The target was the bacterial protein B42.

Target sequence: MIEAGLDILTLAEVASYLRVTKRTLYRLAQEGTLPAFKLGGTWRFRRDELNQWITENIGKQRIGDP

Starting nanobody, numbered sequentially along the chain: QVKLQQSGGGLVQPGGSLRLSCAASESISRFLAMGWYRQAPGNQRELVATILAFGTTDYADSVKGRFTISRDNAKNTVYLQMNNLEPGDTAVYYCNLARLLSSGGIEDYWGQGTQVTVSS

Structure prediction before any mutation:
């Protein structure tokens, strides 16, 4: 099913969505900054884990702060 | 620097509807998340609705079925359609856009706030 293919994302797909370079996302994955796992030597991302991470990290700055 | 301009609030009777708008100074497709928060006097700011990765939407339980978040990428605008409004929805509503920094941090941008008042 198409929905099942969207549950596991490649580094290229996530980098495009998050508007960062693949090099930056690769570094962040290696550092453990955001949820990622390796499959066959390449970084993969679970959509639900990525969205949970986004939810936990957005809205933290005070309104009006730079 | 991203600027967010809100519009669409006001005074409405219970059961009424409003649509809030949040226009961004750059493409909203460049943000990992966008959403609406609200704050009533004496309360903490609460998340109302978000658009997350790959278009997934999420809503606070108190607004499910009544509010709908949407976006128009061509207009760089995020909307909150609020139907069947109740006095408990009275608050200042803030739009929020968030993006991932190359450092790995999340940067939030906030609109100026729009008052919504629901009273008979």
């Amino acid at each position: 099913m198409i929905e099942a293919g969207l549950d596991i994302l490649t580094l290229a797909e996530v980098a495009s969505y998050l508007r960062v370079t693949k090099r930056t996302l690769y570094r962040l994955a290696q550092e453990g900054t955001l949820p990622a796992f390796k499959l066959g030597g390449t970084w993969r991302f679970r959509r639900d884990e990525l969205n949970q991470w986004i939810t936990e990290n957005i809205g933290k700055q005070r309104i009006g702060d730079p | 620097q991203v600027k967010l301009q809100q519009s669409g609030g006001g005074l409405v009777q219970p059961g009424g509807s409003l649509r809030l708008s949040c226009a961004a100074s750059e493409s909203i497709s460049r943000f990992l998340a966008m959403g609406w928060y609200r704050q009533a006097p004496g309360n903490q700011r609460e998340l109302v609705a978000t658009i997350l990765a790959f278009g997934t939407t999420d809503y606070a339980d108190s607004v499910k079925g009544r509010f709908t978040i949407s976006r128009d990428n061509a207009k760089n605008t995020v909307y909150l359609q609020m139907n069947n409004l109740e006095p408990g929805d009275t608050a200042v509503y803030y739009c929020n856009l968030a993006r991932l920094l190359s450092s790995g941090g999340i940067e939030d941008y906030w609109g100026q706030g729009t008052q919504v008042t629901v009273s008979s």

All structures and binding outcomes described here were predicted computationally, and none was measured.

The first round changed the binder from F to D at position 54 (CDR2) and I to M at position 106 (CDR3). F54 had contacted the target's L9, Y17 and R47, and I106 its W53, N57 and I58. The predicted interface was much more stable, and this variant became the reference, the best design so far. D54 stayed against Y17, formed a salt bridge with R47 and hydrogen-bonded to N51, while M106 added the target's I54. Charge pairing plausibly helped, although neither change was isolated.

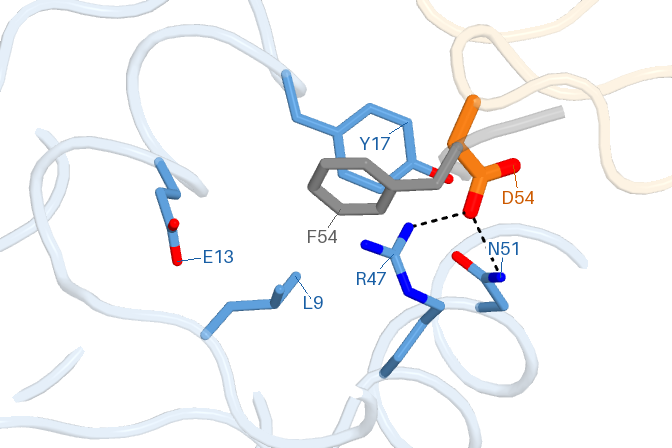
F to D at binder position 54, with the old side chain gray, the new one orange, and target residues including Y17, R47 and N51 blue. Each close-up shows one of several predicted models, with close polar atoms joined by dashes; a bond that most other predictions lack is treated as absent in the text.

Round 2 changed L to I at position 32 (CDR1), where leucine lay against the target's I54. The predicted hold was firmer, and the variant became the reference. Isoleucine also reached the target's L18 and R19, suggesting that branching nearer the backbone fitted this largely hydrophobic patch better.

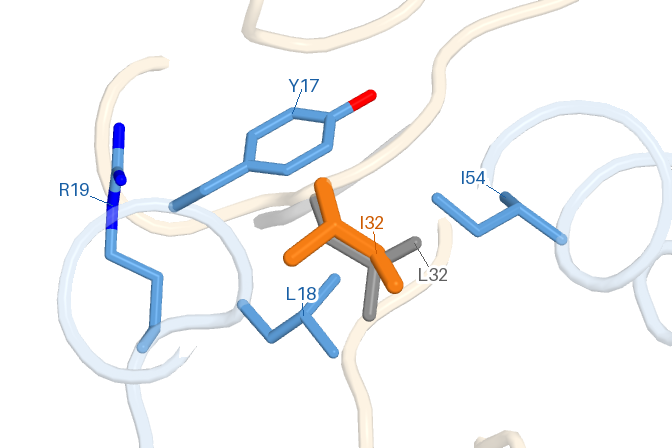
L to I at position 32, with target L18, R19 and I54.

Round 3 changed D to F at position 54, the partner of target R47, and L to Y at position 100 (CDR3), which touched target L18, V20 and W53. Together they greatly reduced predicted binding. No reliable binding arrangement emerged, so the cause could not be traced to contacts.

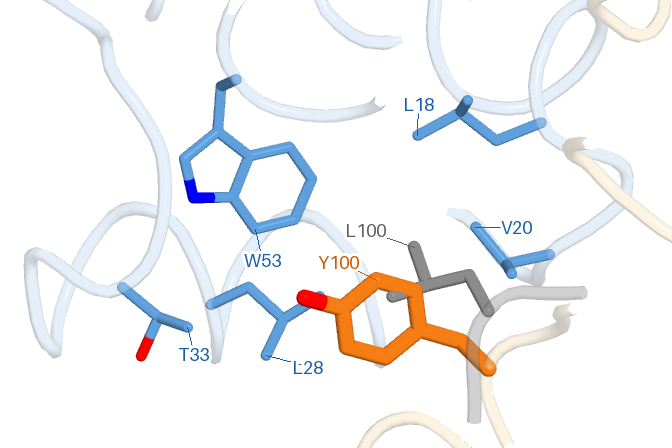
L to Y at position 100, with target L18, V20 and W53.

Round 4 combined R to K at position 30 (CDR1), which grazed target R19, with D to Y at position 54, beside target Y17, R47 and N51. Predicted affinity fell sharply. K30 remained peripheral and Y54 kept only Y17, making the lost salt bridge and hydrogen bond the likelier cause.

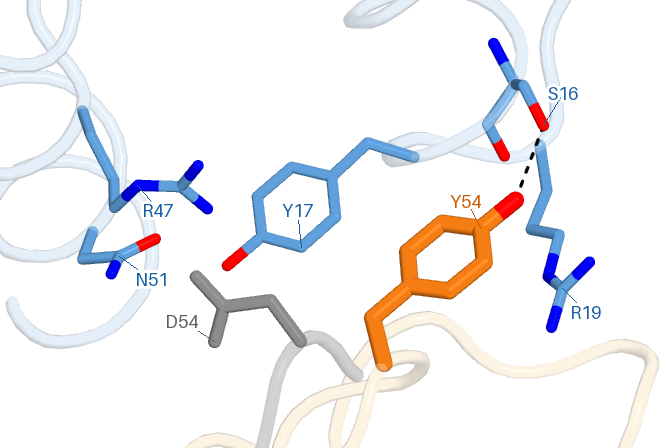
D to Y at position 54, with target Y17, R47 and N51.

Round 5 changed D to V at position 54, again replacing the salt-bridging residue, and G to F at position 104 (CDR3), which skirted target L28, T33 and W53. The pair was predicted to reduce affinity greatly. The complex could not be modelled with confidence, leaving each change's role unresolved.

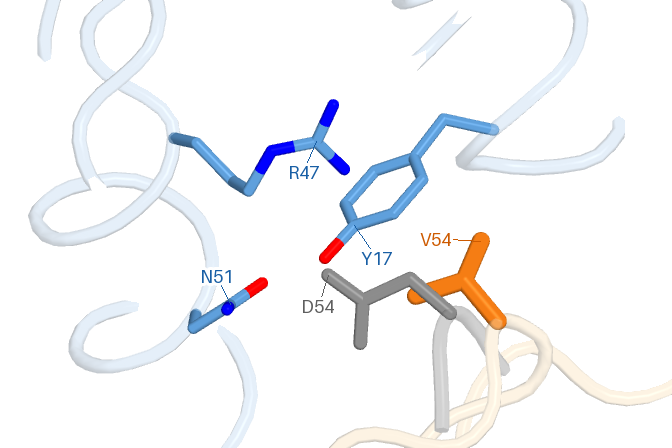
D to V at position 54, with target Y17, R47 and N51.

Round 6 changed R to K at position 30, D to L at position 58 (CDR2), M to I at position 106 and D to N at position 108 (CDR3). R30 had grazed the target's R19, D58 lacked a steady partner, M106 touched target W53, I54, N57 and I58, and D108 hydrogen-bonded to the target backbone at G59 and K60. The modelled interface was more stable, and the variant became the reference with all four changes. L58 met target T55, I106 kept W53 and N57, and N108 kept G59. The binder's framework residues R45 and W110 gained hydrogen bonds to the target backbone at P66 and K60, respectively. These additions may have outweighed the losses, but no single change could be credited.

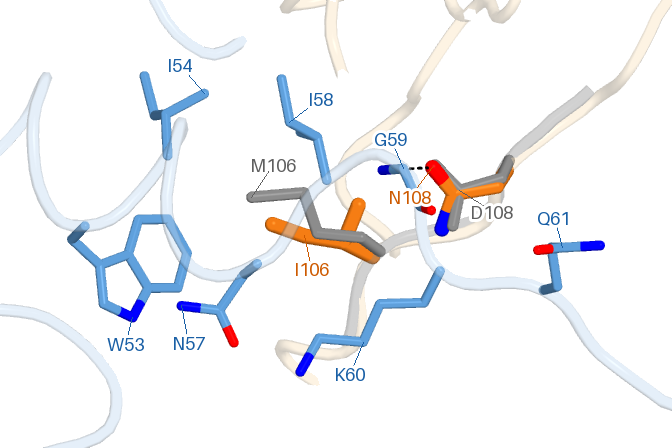
M to I at position 106 and D to N at position 108, with target W53, N57, G59 and K60.

Round 7 changed K to Q at position 30, on the fringe of target R19. The predicted hold was neither firmer nor looser, and the reference stayed. Glutamine was equally peripheral, so charge here appeared to matter little.

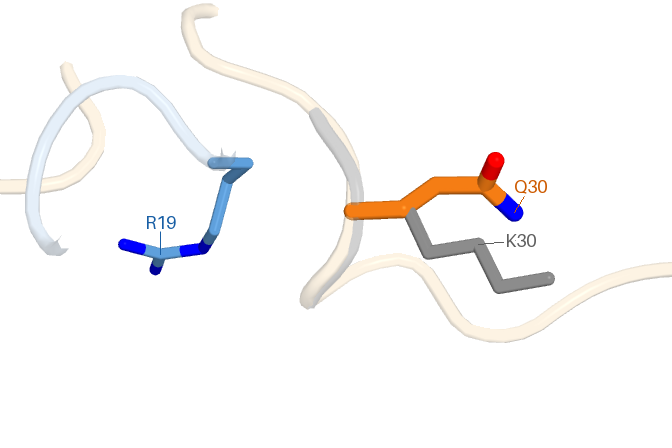
K to Q at position 30, with target R19.

Round 8 changed N to K at position 96 (CDR3), which lightly touched target G59. This greatly reduced predicted binding. Lysine hydrogen-bonded to the backbone of target I58, but the binder's Y37 lost G59 and its R45 lost Q61 and P66. The long, charged side chain probably disturbed the target loop's fit against the framework.

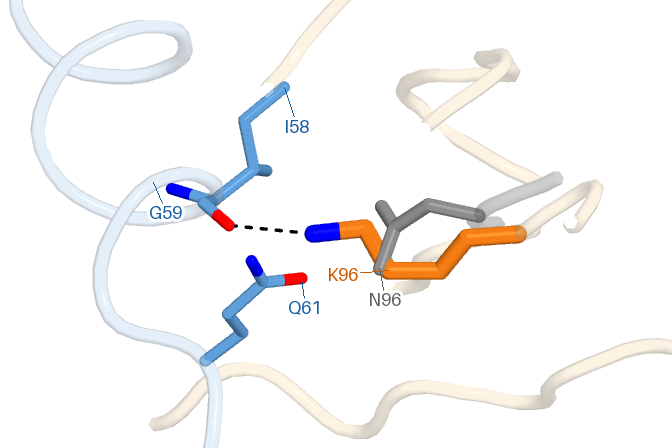
N to K at position 96, with target I58, G59 and Q61.

Round 9 changed L to N at position 52 (CDR2), which rested on target N51 and T55. Predicted affinity held steady, and the change was not kept. Asparagine hydrogen-bonded to target Y17 and N51 and touched I54, apparently trading hydrophobic contact for polar bonds of similar worth.

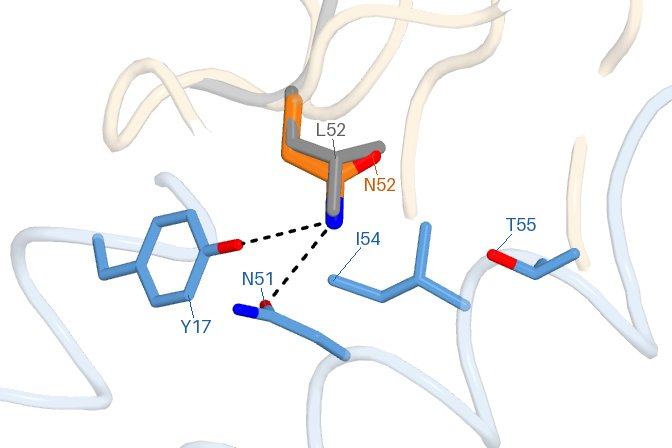
L to N at position 52, with target Y17, N51, I54 and T55.

Round 10 changed S to T at position 29 (CDR1), I to S at position 32, L to F at position 52 and L to G at position 58. On the target, these residues had respectively contacted R19, L18 and I54, N51 and T55, and T55. The set was predicted to reduce affinity greatly. The binder shifted: T29 kept its backbone bond and F52 reached target Y17 and I54, but S32 lost I54 and G58 lost T55. Removing hydrophobic side chains may have unsettled the fit.

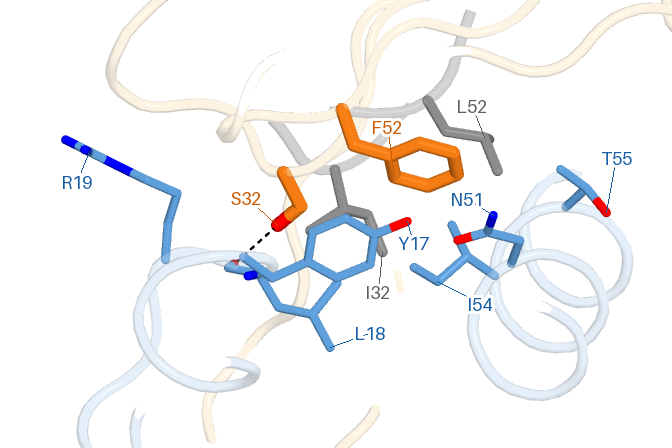
L to F at position 52 and I to S at position 32, with target Y17, L18, N51 and I54.

Round 11 changed S to D at position 102, S to A at position 103, G to D at position 104 and I to T at position 106, all in CDR3. The backbone of S102 had bonded to target R27, S103 and G104 made glancing contacts, and I106 lay on target W53 and N57. The predicted interface was much less stable. D102 gained hydrogen bonds to target T21 and T24, and D104 paired with R27 but approached the like-charged E31. T106 exchanged W53 and N57 for I58. Repulsion and lost packing possibly outweighed the new bonds.

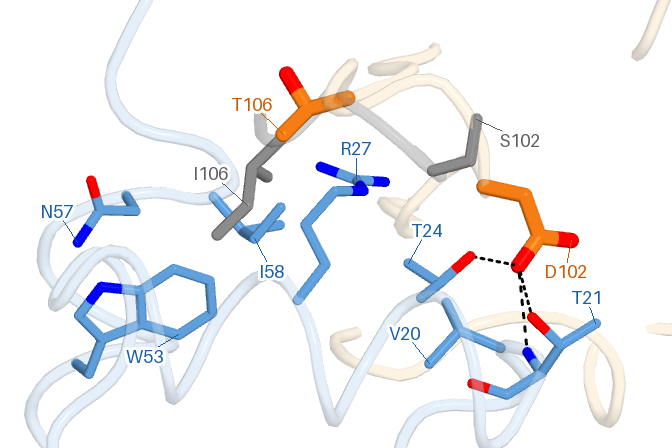
S to D at position 102 and I to T at position 106, with target T21, T24, R27, W53 and N57.

Round 12 changed D to F at position 54, T to P at position 56, L to N at position 58 and L to T at position 101. D54 had paired with target R47, T56 had grazed N51, L58 had touched T55, and L101 had no steady partner. The modelled hold was far looser. F54 packed broadly, including against target Y17, L18 and I54, while the other new residues made no lasting contact. That packing apparently could not offset the losses, which included the salt bridge.

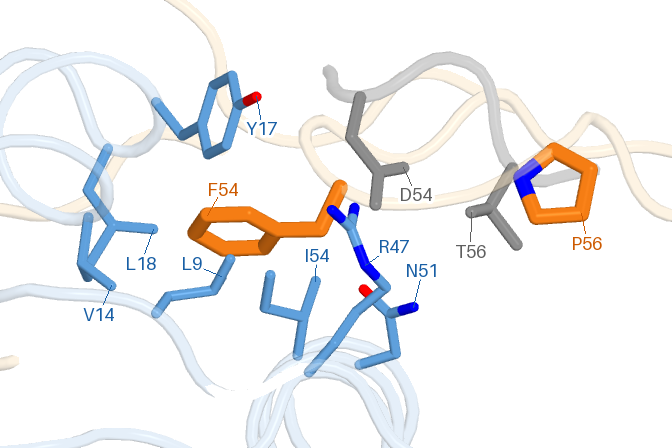
D to F at position 54 and T to P at position 56, with target Y17, L18, R47, N51 and I54.

Round 13 changed I to L at position 32, L to F at position 100, S to D at position 102 and G to V at position 104. I32 had touched target L18 and I54, L100 target L18 and V20, and S102 target R27, with G104 at the edge. Predicted binding was greatly reduced. F100 added target L28 and W53, but L32 lost L18, D102 traded R27 for T24, and V104 found no partner. Reversing the gain of round 2 probably contributed.

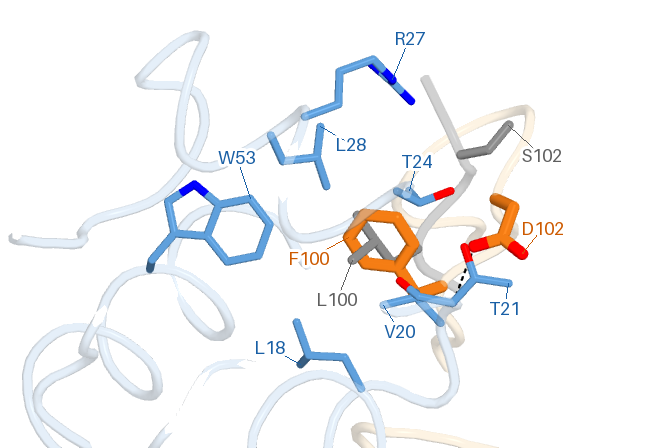
L to F at position 100 and S to D at position 102, with target T24, R27, L28 and W53.

Round 14 changed S to Y at position 29, I to Y at position 32, L to V at position 52 and L to Y at position 58, replacing contacts with target R19, L18, I54, N51 and T55. Predicted affinity dropped steeply. The model gave no dependable placement, so crowding by the tyrosines remained only a possibility.

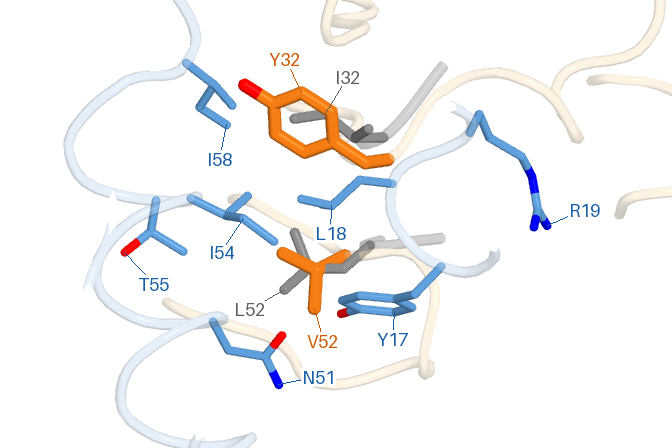
I to Y at position 32 and L to V at position 52, with target L18, N51, I54 and T55.

Round 15 paired L to N at position 52, beside target N51 and T55, with L to M at position 100, beside target L18 and V20. The pair was predicted to reduce affinity. M100 added target W53, but the binder's R45, Y94 and W110 lost contacts with target P66 or Q61. Since N52 alone had been neutral, methionine was the likelier cause.

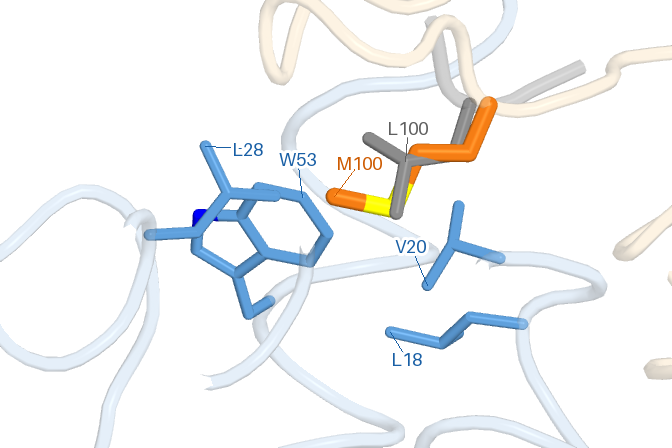
L to M at position 100, with target L18, V20 and W53.

Round 16 changed A to G at position 53 (CDR2), which sat against target Y17. The predicted interface was about as stable as before, and the reference was retained. Glycine only brushed Y17, suggesting that alanine's methyl group contributed little.

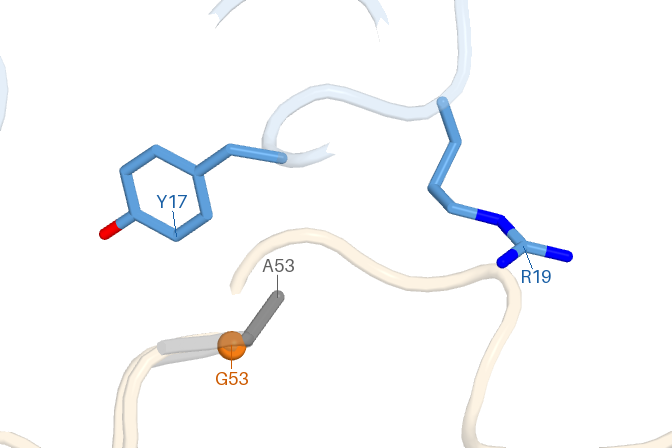
A to G at position 53, with target Y17.

Round 17 changed G to Y at position 104, near target L28, T33 and W53. The predicted hold was far looser. Tyrosine found no steady partner, and the binder's R45 and Y94 lost target P66. The loop may have needed glycine's small size or backbone freedom, consistent with the other substitutions tried here.

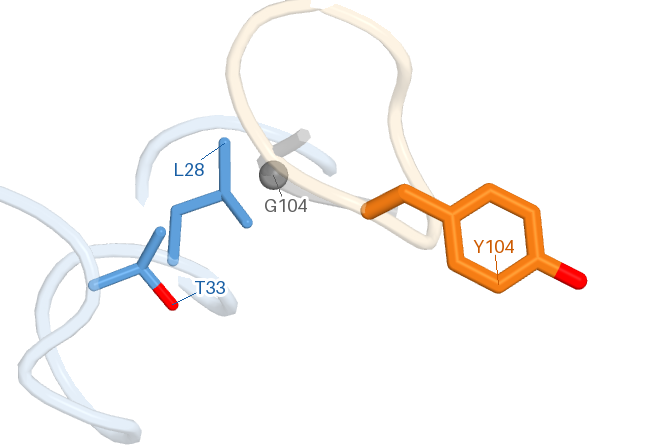
G to Y at position 104, with target L28 and T33.

Round 18 changed K to Y at position 30, L to I at position 100, G to M at position 104 and N to Q at position 108. K30 and G104 had been peripheral, L100 had touched target L18 and V20, and N108 had bonded to target G59. The combination greatly reduced predicted binding. I100 added target W53 and Q108 added I58, but M104 had no partner and the binder's W110 lost K60 and Q61. Replacing glycine was again a plausible cause, though not isolated.

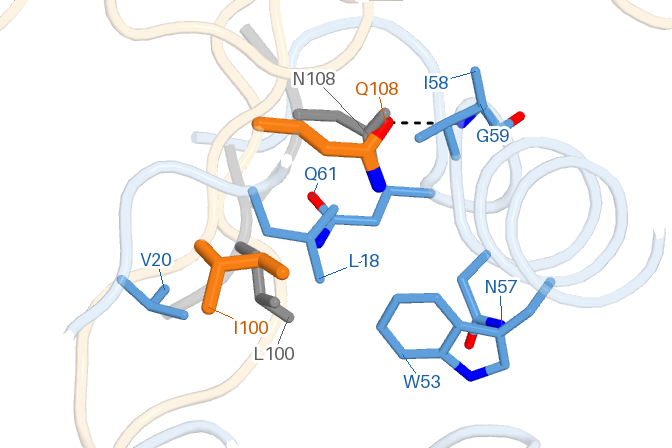
N to Q at position 108 and L to I at position 100, with target L18, V20, W53, I58 and G59.

Round 19 changed D to N at position 54, the partner of target R47 and N51, and S to K at position 102, whose backbone bonded to target R27. Predicted affinity went down sharply. K102 kept that bond, whereas N54 retained only target Y17 and the binder's L58 lost T55. Because asparagine resembles aspartate in shape, the missing charge was the likely cause, although lysine near R27 could also have hurt.

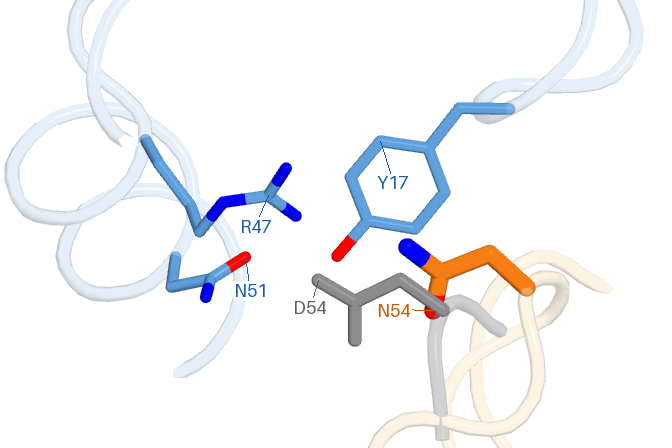
D to N at position 54, with target Y17, R47 and N51.

The best design overall came from round 6 and was predicted to bind far better than the start. It differed by K30, I32, D54, L58 and N108, position 106 having returned to isoleucine.

Final sequence: QVKLQQSGGGLVQPGGSLRLSCAASESISKFIAMGWYRQAPGNQRELVATILADGTTLYADSVKGRFTISRDNAKNTVYLQMNNLEPGDTAVYYCNLARLLSSGGIENYWGQGTQVTVSS

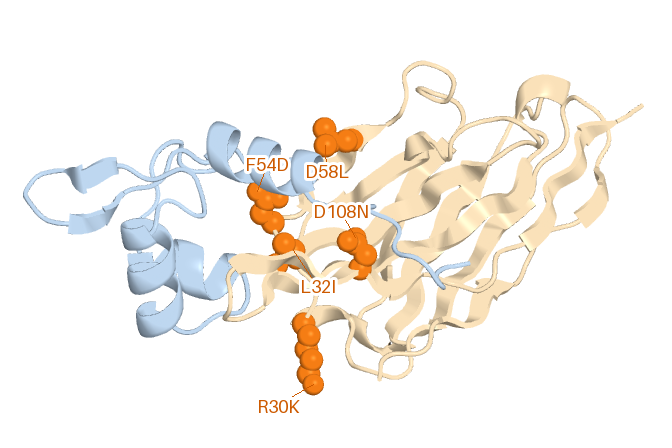
The final complex, with the target pale blue, the binder pale orange and side chains differing from the start as orange spheres.

The predictions favored aspartate at binder position 54, paired with the target's R47 and N51; every variant replacing it fared far worse, though always alongside other changes. They favored aliphatic side chains around it: I32 against target L18 and I54, L100 against L18 and V20, I106 against W53 and N57, and, less certainly, L58 against T55. The binder's S29 and S102 held target R19 and R27 through backbone bonds, while its N108 and framework residues Y37, R45, Y94 and W110 held the target loop from G59 to P66. Positions 30, 52 and 53 tolerated glutamine, asparagine and glycine, respectively. The predictions argued against lysine at position 96, against replacing glycine at position 104 and, more tentatively, against replacing leucine at position 100. New local contacts often came with weaker predicted binding when the salt bridge or the framework's contacts with the target loop were lost.